Client: How does this starting antibody Fv sit on its target, a DUF1801 domain-containing protein from Leeuwenhoekiella?

Target: MNTTEATNVSEYIAEFPEEVQEKMKLIRSLIKKAAPEATEGISYHMPAYKLNKKPLVYFGGFVNHIGFMPLR

Starting design: VH: EVQLVESGGGLVQPGGSLRLSCAASGFDIDDGAMHWVRQAPGKGLEWVASILPGIGKTSYADSVKGRFTISADTSKNTAYLQMNSLRAEDTAVYYCARDERFQENDNSDLEYLVYWGQGTLVTVSS VL: DIQMTQSPSSLSASVGDRVTITCRASQSIGNYLAWYQQKPGKAPKLLIYSASSLQSGVPSRFSGSRSGTDFTLTISSLQPEDFATYYCQQSYSSGLALTFGQGTKVEIK

Consultant: The model cannot place it with confidence. All structures and binding effects here are computed, not measured. Numbering is sequential along each chain, and each step is compared with the baseline, the best design so far.

Client: What do heavy D31G, D99N, F102K and S108E do?

Consultant: Predicted binding is weaker. They rearrange charge in CDR-H1 and CDR-H3 and remove an aromatic ring, but there is no reliable pose to explain the loss.

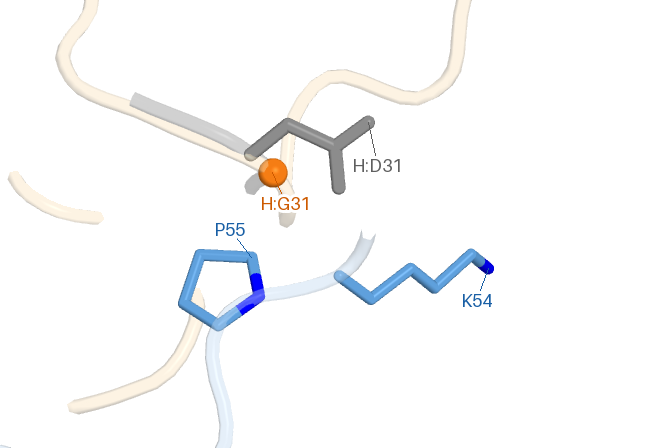
Heavy D31G with target K54 and P55; in close-ups, old side chains are gray, new ones orange and target residues blue. Throughout, dashed lines are the polar contacts of just the one model drawn; the discussion ignores those that don't recur across predictions.

Client: And heavy I55Y with light G30Y and Y32L?

Consultant: Predicted binding is reduced. CDR-H2 gains a tyrosine and CDR-L1 has one relocated, yet the placement stays uncertain.

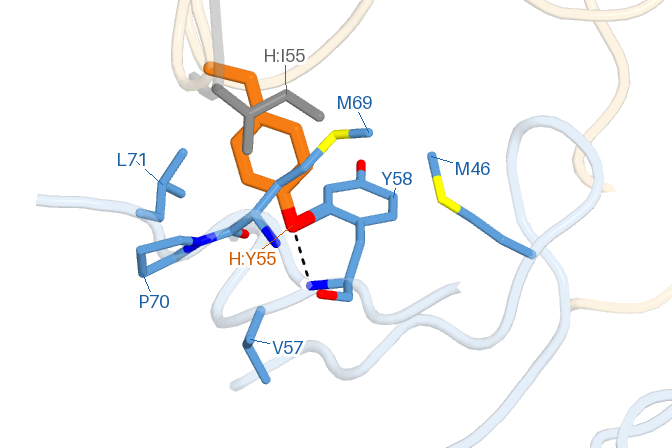
Heavy I55Y with target M46, Y58 and M69.

Client: What about heavy G32V and D99I?

Consultant: Predicted binding is about the same. These hydrophobic side chains in CDR-H1 and CDR-H3 establish no dependable contacts.

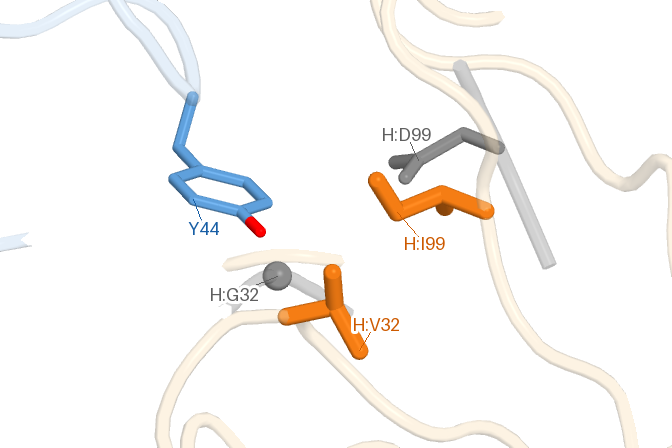
Heavy D99I and G32V with target Y44.

Client: Heavy D106P with light Y92F?

Consultant: Predicted binding is essentially unchanged. Proline restricts the CDR-H3 backbone and CDR-L3 loses a hydroxyl, without settling the pose.

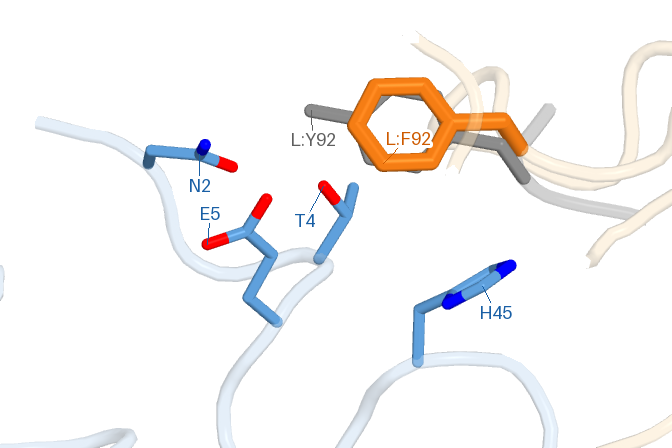
Light Y92F with target T4, E5 and H45.

Client: Heavy D30Y and G32D?

Consultant: That design is less likely to bind, by the model. CDR-H1 gains a ring and its acid moves along, but no trustworthy interface shows why this hurts.

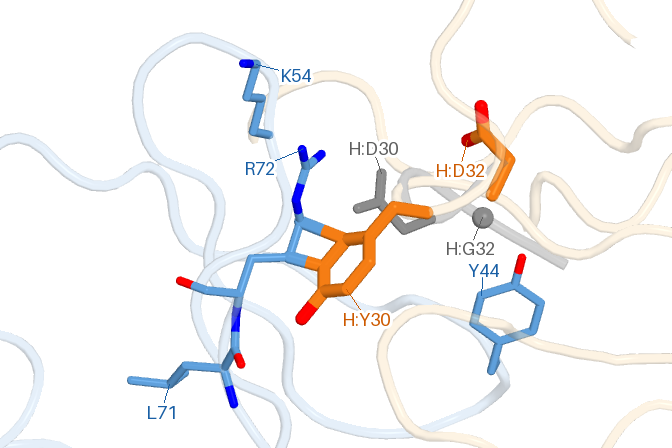
Heavy D30Y and G32D with target Y44, K54 and R72.

Client: Heavy D109L with light Y32S and S91N?

Consultant: Predicted binding holds level. CDR-H3 trades an acid for leucine and CDR-L1 loses a ring, with the pose still unresolved.

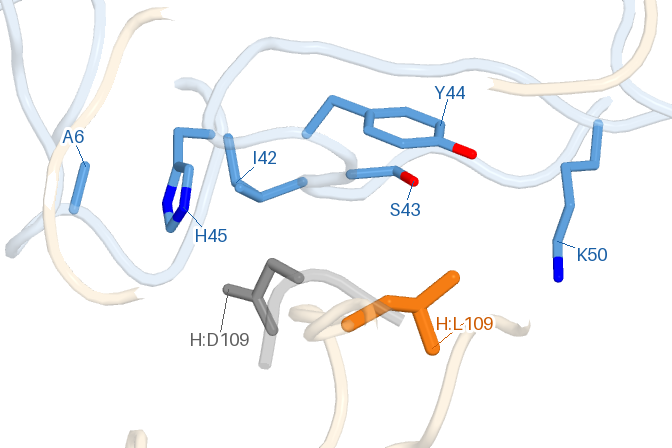
Heavy D109L with target I42, S43, Y44 and H45.

Client: How about heavy S108K with light Y32W, Y92L and S94Q?

Consultant: Predicted binding drops. Most of these add bulk, but with no secure placement I cannot blame a particular one.

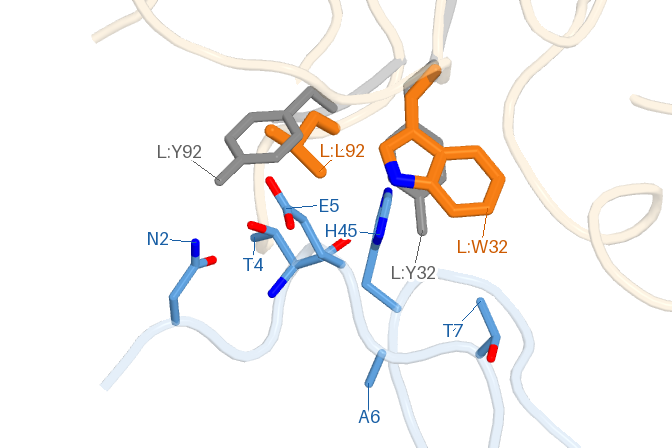
Light Y92L and Y32W with target T4, E5 and H45.

Client: Heavy I55P with light Y92F?

Consultant: They make no real difference to predicted binding. Proline in CDR-H2 and phenylalanine in CDR-L3 leave the pose undetermined, so the starting design remains the baseline.

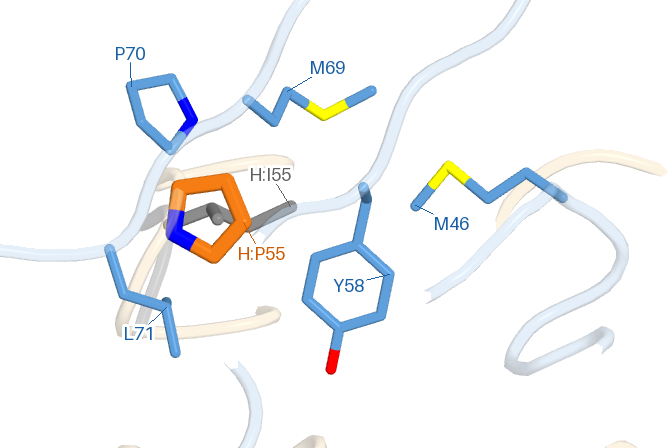
Heavy I55P with target M46, Y58 and M69.

Client: What does heavy G54F with light S94T do?

Consultant: Predicted binding is stronger, and a defined pose appears. Where CDR-H2 had no side chain, heavy F54 lies against target strand residues P55, L56 and Y58. In CDR-L3, light T94 rests on target loop residues T4 and H45. The ring plausibly anchors the antibody by covering a hydrophobic patch, though the credit is shared. This becomes the baseline.

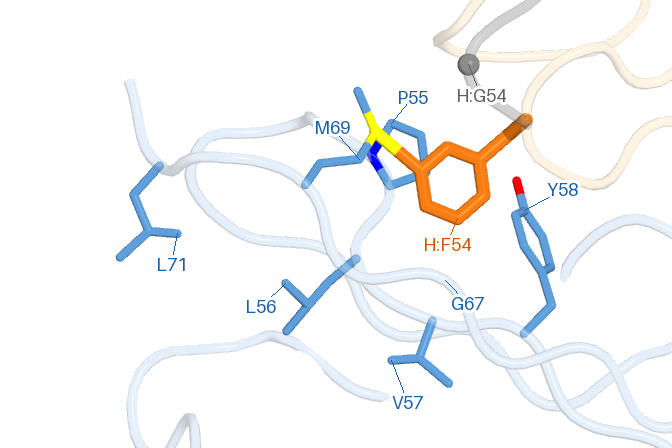
Heavy G54F with target P55, L56 and Y58.

Client: And heavy R101E, D109E, L110S and E111Q, all in CDR-H3?

Consultant: Predicted binding is greatly improved. Heavy R101 only grazes target K50, a like charge, whereas E101 forms a salt bridge with it and a hydrogen bond to target S43. Heavy S110 and Q111 keep their predecessors' packing on target Y44, and S110 adds a hydrogen bond to its backbone. Heavy D106 now pairs backbone to backbone with target strand residue I42.

There are costs: heavy E109 lacks the hydrogen bond D109 makes to target H45, and heavy F102 leaves target K50. The charge reversal is an appealing explanation, but it is not isolated. The whole set is carried forward.

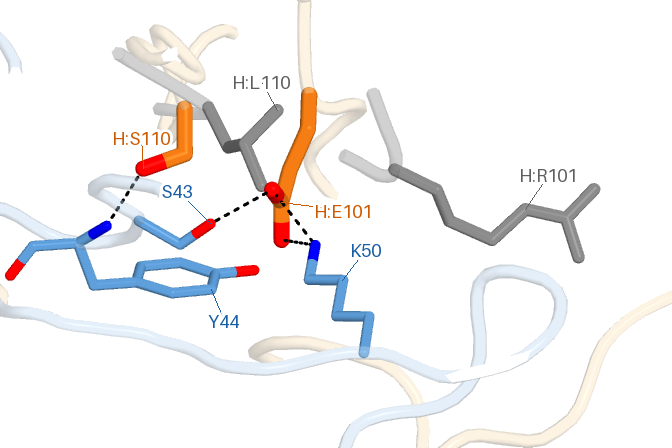
Heavy R101E and L110S with target S43, Y44 and K50.

Client: What about heavy D28W and P53K with light S91T?

Consultant: Predicted binding is much weaker. In CDR-H1, heavy D28 has a salt bridge with target K54; W28 gives that up and leans on target R72. Heavy position 53 has no lasting contact either way, but losing proline may loosen CDR-H2, and neighboring heavy L52 does lose its hold on target Y58. Light T91 keeps the backbone hydrogen bond to target H45. The baseline stays.

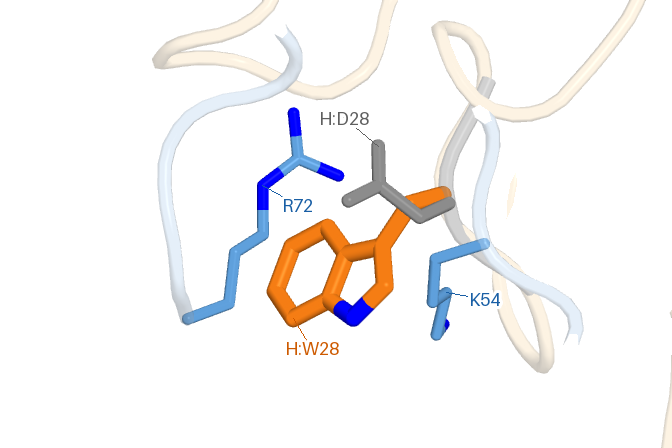
Heavy D28W with target K54 and R72, the old binder laid onto the new pose.

Client: Heavy A33G with light S93G?

Consultant: Predicted binding is reduced. Heavy G33 keeps its backbone hydrogen bond to target Y44 but lacks the methyl that packs against it. Light position 93 only brushes target H45 before and after, yet light Y92 and T94 lose their contacts with that histidine. Glycine's flexibility may unsettle CDR-L3. Neither mutation is kept.

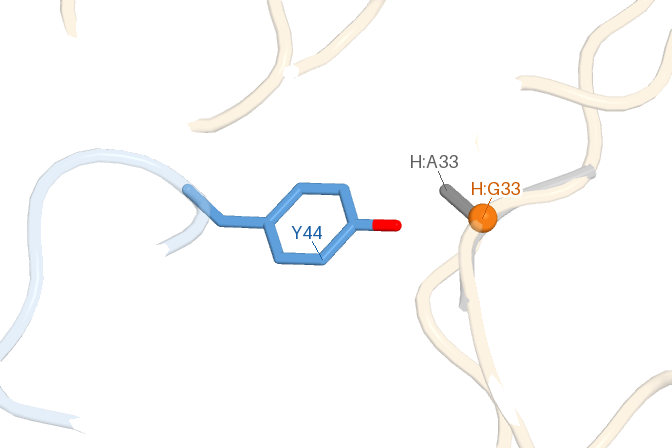
Heavy A33G with target Y44.

Client: Heavy D99W with light Y32N and Y92N?

Consultant: The design is far less likely to bind, by the model, and its pose shifts. Heavy W99 still presses on target Y44 but loses the aspartate's hydrogen bond to it. Light N32 stays against target H45. Light Y92 hydrogen-bonds to target N2, E5 and H45 and packs on T4 and E5, whereas the shorter N92 merely skims T4 and H45. Lost reach and lost hydrogen bonds probably both count, and the baseline stands.

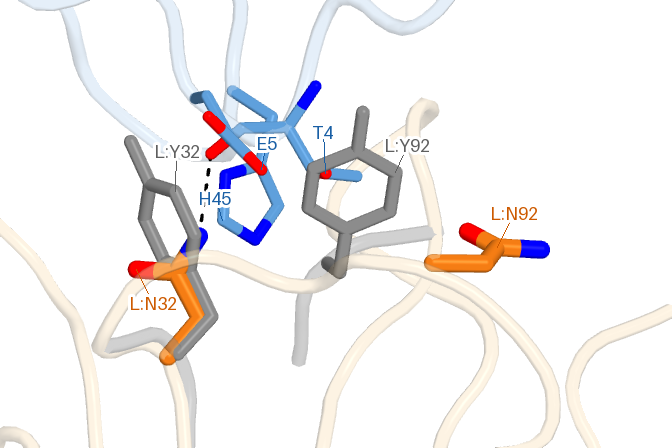
Light Y92N and Y32N with target T4, E5 and H45, the old binder laid onto the new pose.

Client: And heavy L52A with D106R?

Consultant: Predicted binding falls sharply, and no reliable pose survives. In the baseline, heavy L52 spans target Y44 and Y58, which alanine is probably too short to do. Heavy D106 touches target N8 and pairs with the I42 backbone, where a long, positive arginine may fit poorly. Either could be responsible; both are dropped.

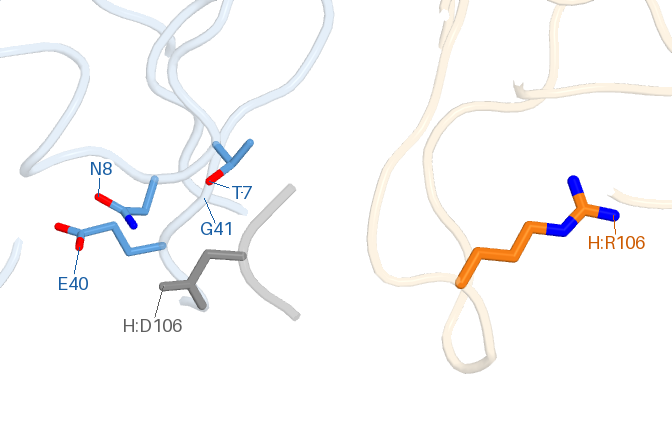
Heavy D106R with target T7, N8, E40 and G41, the variant laid onto the earlier design's pose.

Client: What about heavy S108K and E109L with light S93T?

Consultant: Predicted binding is improved. Heavy S108 pairs with the target I42 backbone and touches S43. K108 instead lies along target T7 and I42 and hydrogen-bonds to the backbone of T4 and A6, a good use of lysine's long stem and amine tip. Heavy L109, replacing a glutamate with no stable contact, now pairs with the I42 backbone, as does heavy N107 in place of D106. The loop's pairing thus slides by a residue. Light T93 still only grazes target H45.

Heavy K108 and L109 each appear in earlier sets that bring no gain, so any benefit probably depends on context. This is the new baseline.

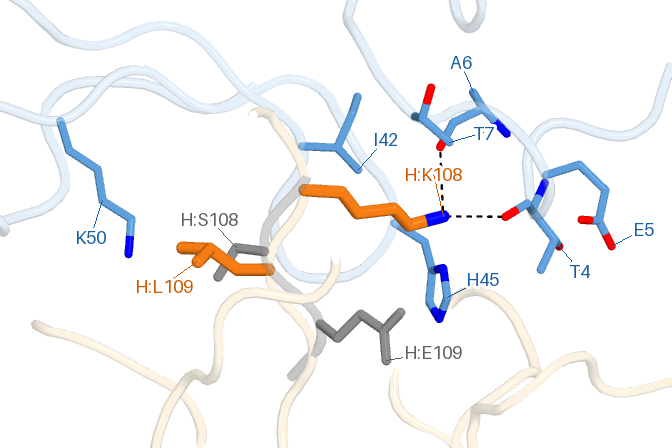
Heavy S108K and E109L with target T4, A6, T7 and I42.

Client: Heavy I55L and Q111M with light Y92Q?

Consultant: Predicted binding is weaker. Heavy L55 covers target M46 and Y58 as isoleucine does. Heavy M111 packs on target Y44 and H45 but loses the hydrogen bond Q111 makes to S43 in this baseline. Light Q92 trades the tyrosine's hydrogen bond to target E5 for bonding to T4. Heavy D30 also loses a salt bridge with target R72, while heavy D28 regains its bridge with K54. The polar losses may outweigh the gains, and the baseline holds.

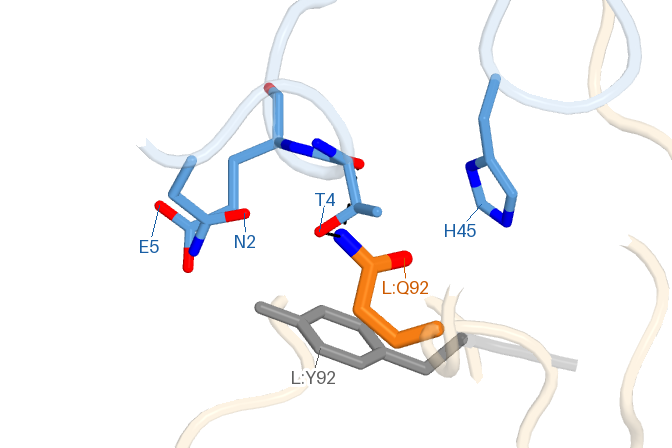
Light Y92Q with target T4, E5 and H45.

Client: And heavy E101A and Q111M with light Y92Q and T93L?

Consultant: Predicted binding is far weaker, with a shifted pose. Heavy A101 loses the salt bridge to target K50, and neither it nor M111 bonds to target S43. Heavy N107 loses its pairing with target I42. Light Q92 leaves target T4 and E5 for a backbone hydrogen bond to H45, while light L93 gains packing on T4 and H45. The steeper fall than in the previous step points toward heavy E101, though other differences prevent a firm attribution.

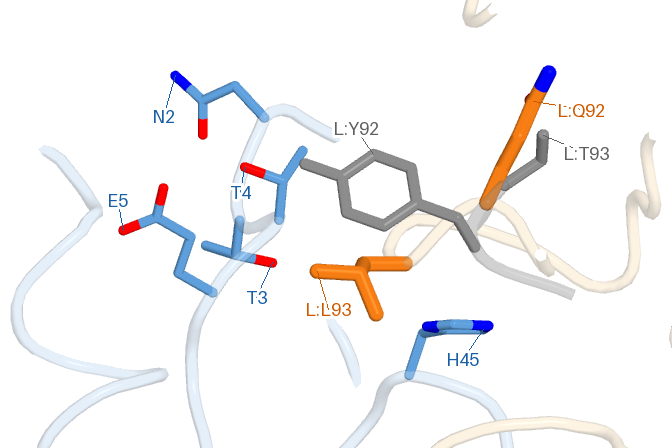
Light Y92Q and T93L with target T4, E5 and H45.

Client: Which design is best overall?

Consultant: The one with heavy G54F, R101E, S108K, D109L, L110S and E111Q, plus light S93T and S94T. Its predicted binding is far stronger than the start's, and its modelled interface is confident.

Final design: VH: EVQLVESGGGLVQPGGSLRLSCAASGFDIDDGAMHWVRQAPGKGLEWVASILPFIGKTSYADSVKGRFTISADTSKNTAYLQMNSLRAEDTAVYYCARDEEFQENDNKLSQYLVYWGQGTLVTVSS VL: DIQMTQSPSSLSASVGDRVTITCRASQSIGNYLAWYQQKPGKAPKLLIYSASSLQSGVPSRFSGSRSGTDFTLTISSLQPEDFATYYCQQSYTTGLALTFGQGTKVEIK

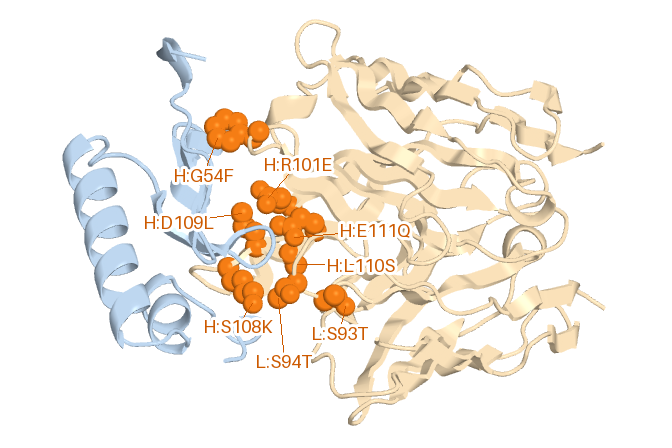
The whole final complex, target pale blue and binder pale orange, with side chains that differ from the start as orange spheres.

Client: So what does this target want from a binder?

Consultant: The predictions favor hydrophobic cover for target P55, L56, Y58 and M46, supplied by an aromatic at heavy 54 and aliphatic side chains at heavy 52 and 55. Target Y44 is a hub, enclosed by heavy A33, L52, D99 and Q111 and light L96, with both packing and hydrogen bonds.

They favor acids facing the target's basic residues: heavy E101 at K50, D31 at K54 and D30 at R72. Target S43 takes hydrogen bonds from heavy E101 and Q111, and I42 takes backbone pairing from heavy 107 and 109. Heavy K108 reaches the target's N-terminal loop, while light Y32, S91, Y92 and T94 hold the surface formed by target T4, E5 and H45.

Since the mutations come in groups, the cautions are inferences. The predictions disfavor removing the acid at heavy 101, shortening heavy 52, putting glycine at heavy 33 and light 93, and replacing heavy D99, heavy Q111 or light Y92 with side chains that give up their hydrogen bonds.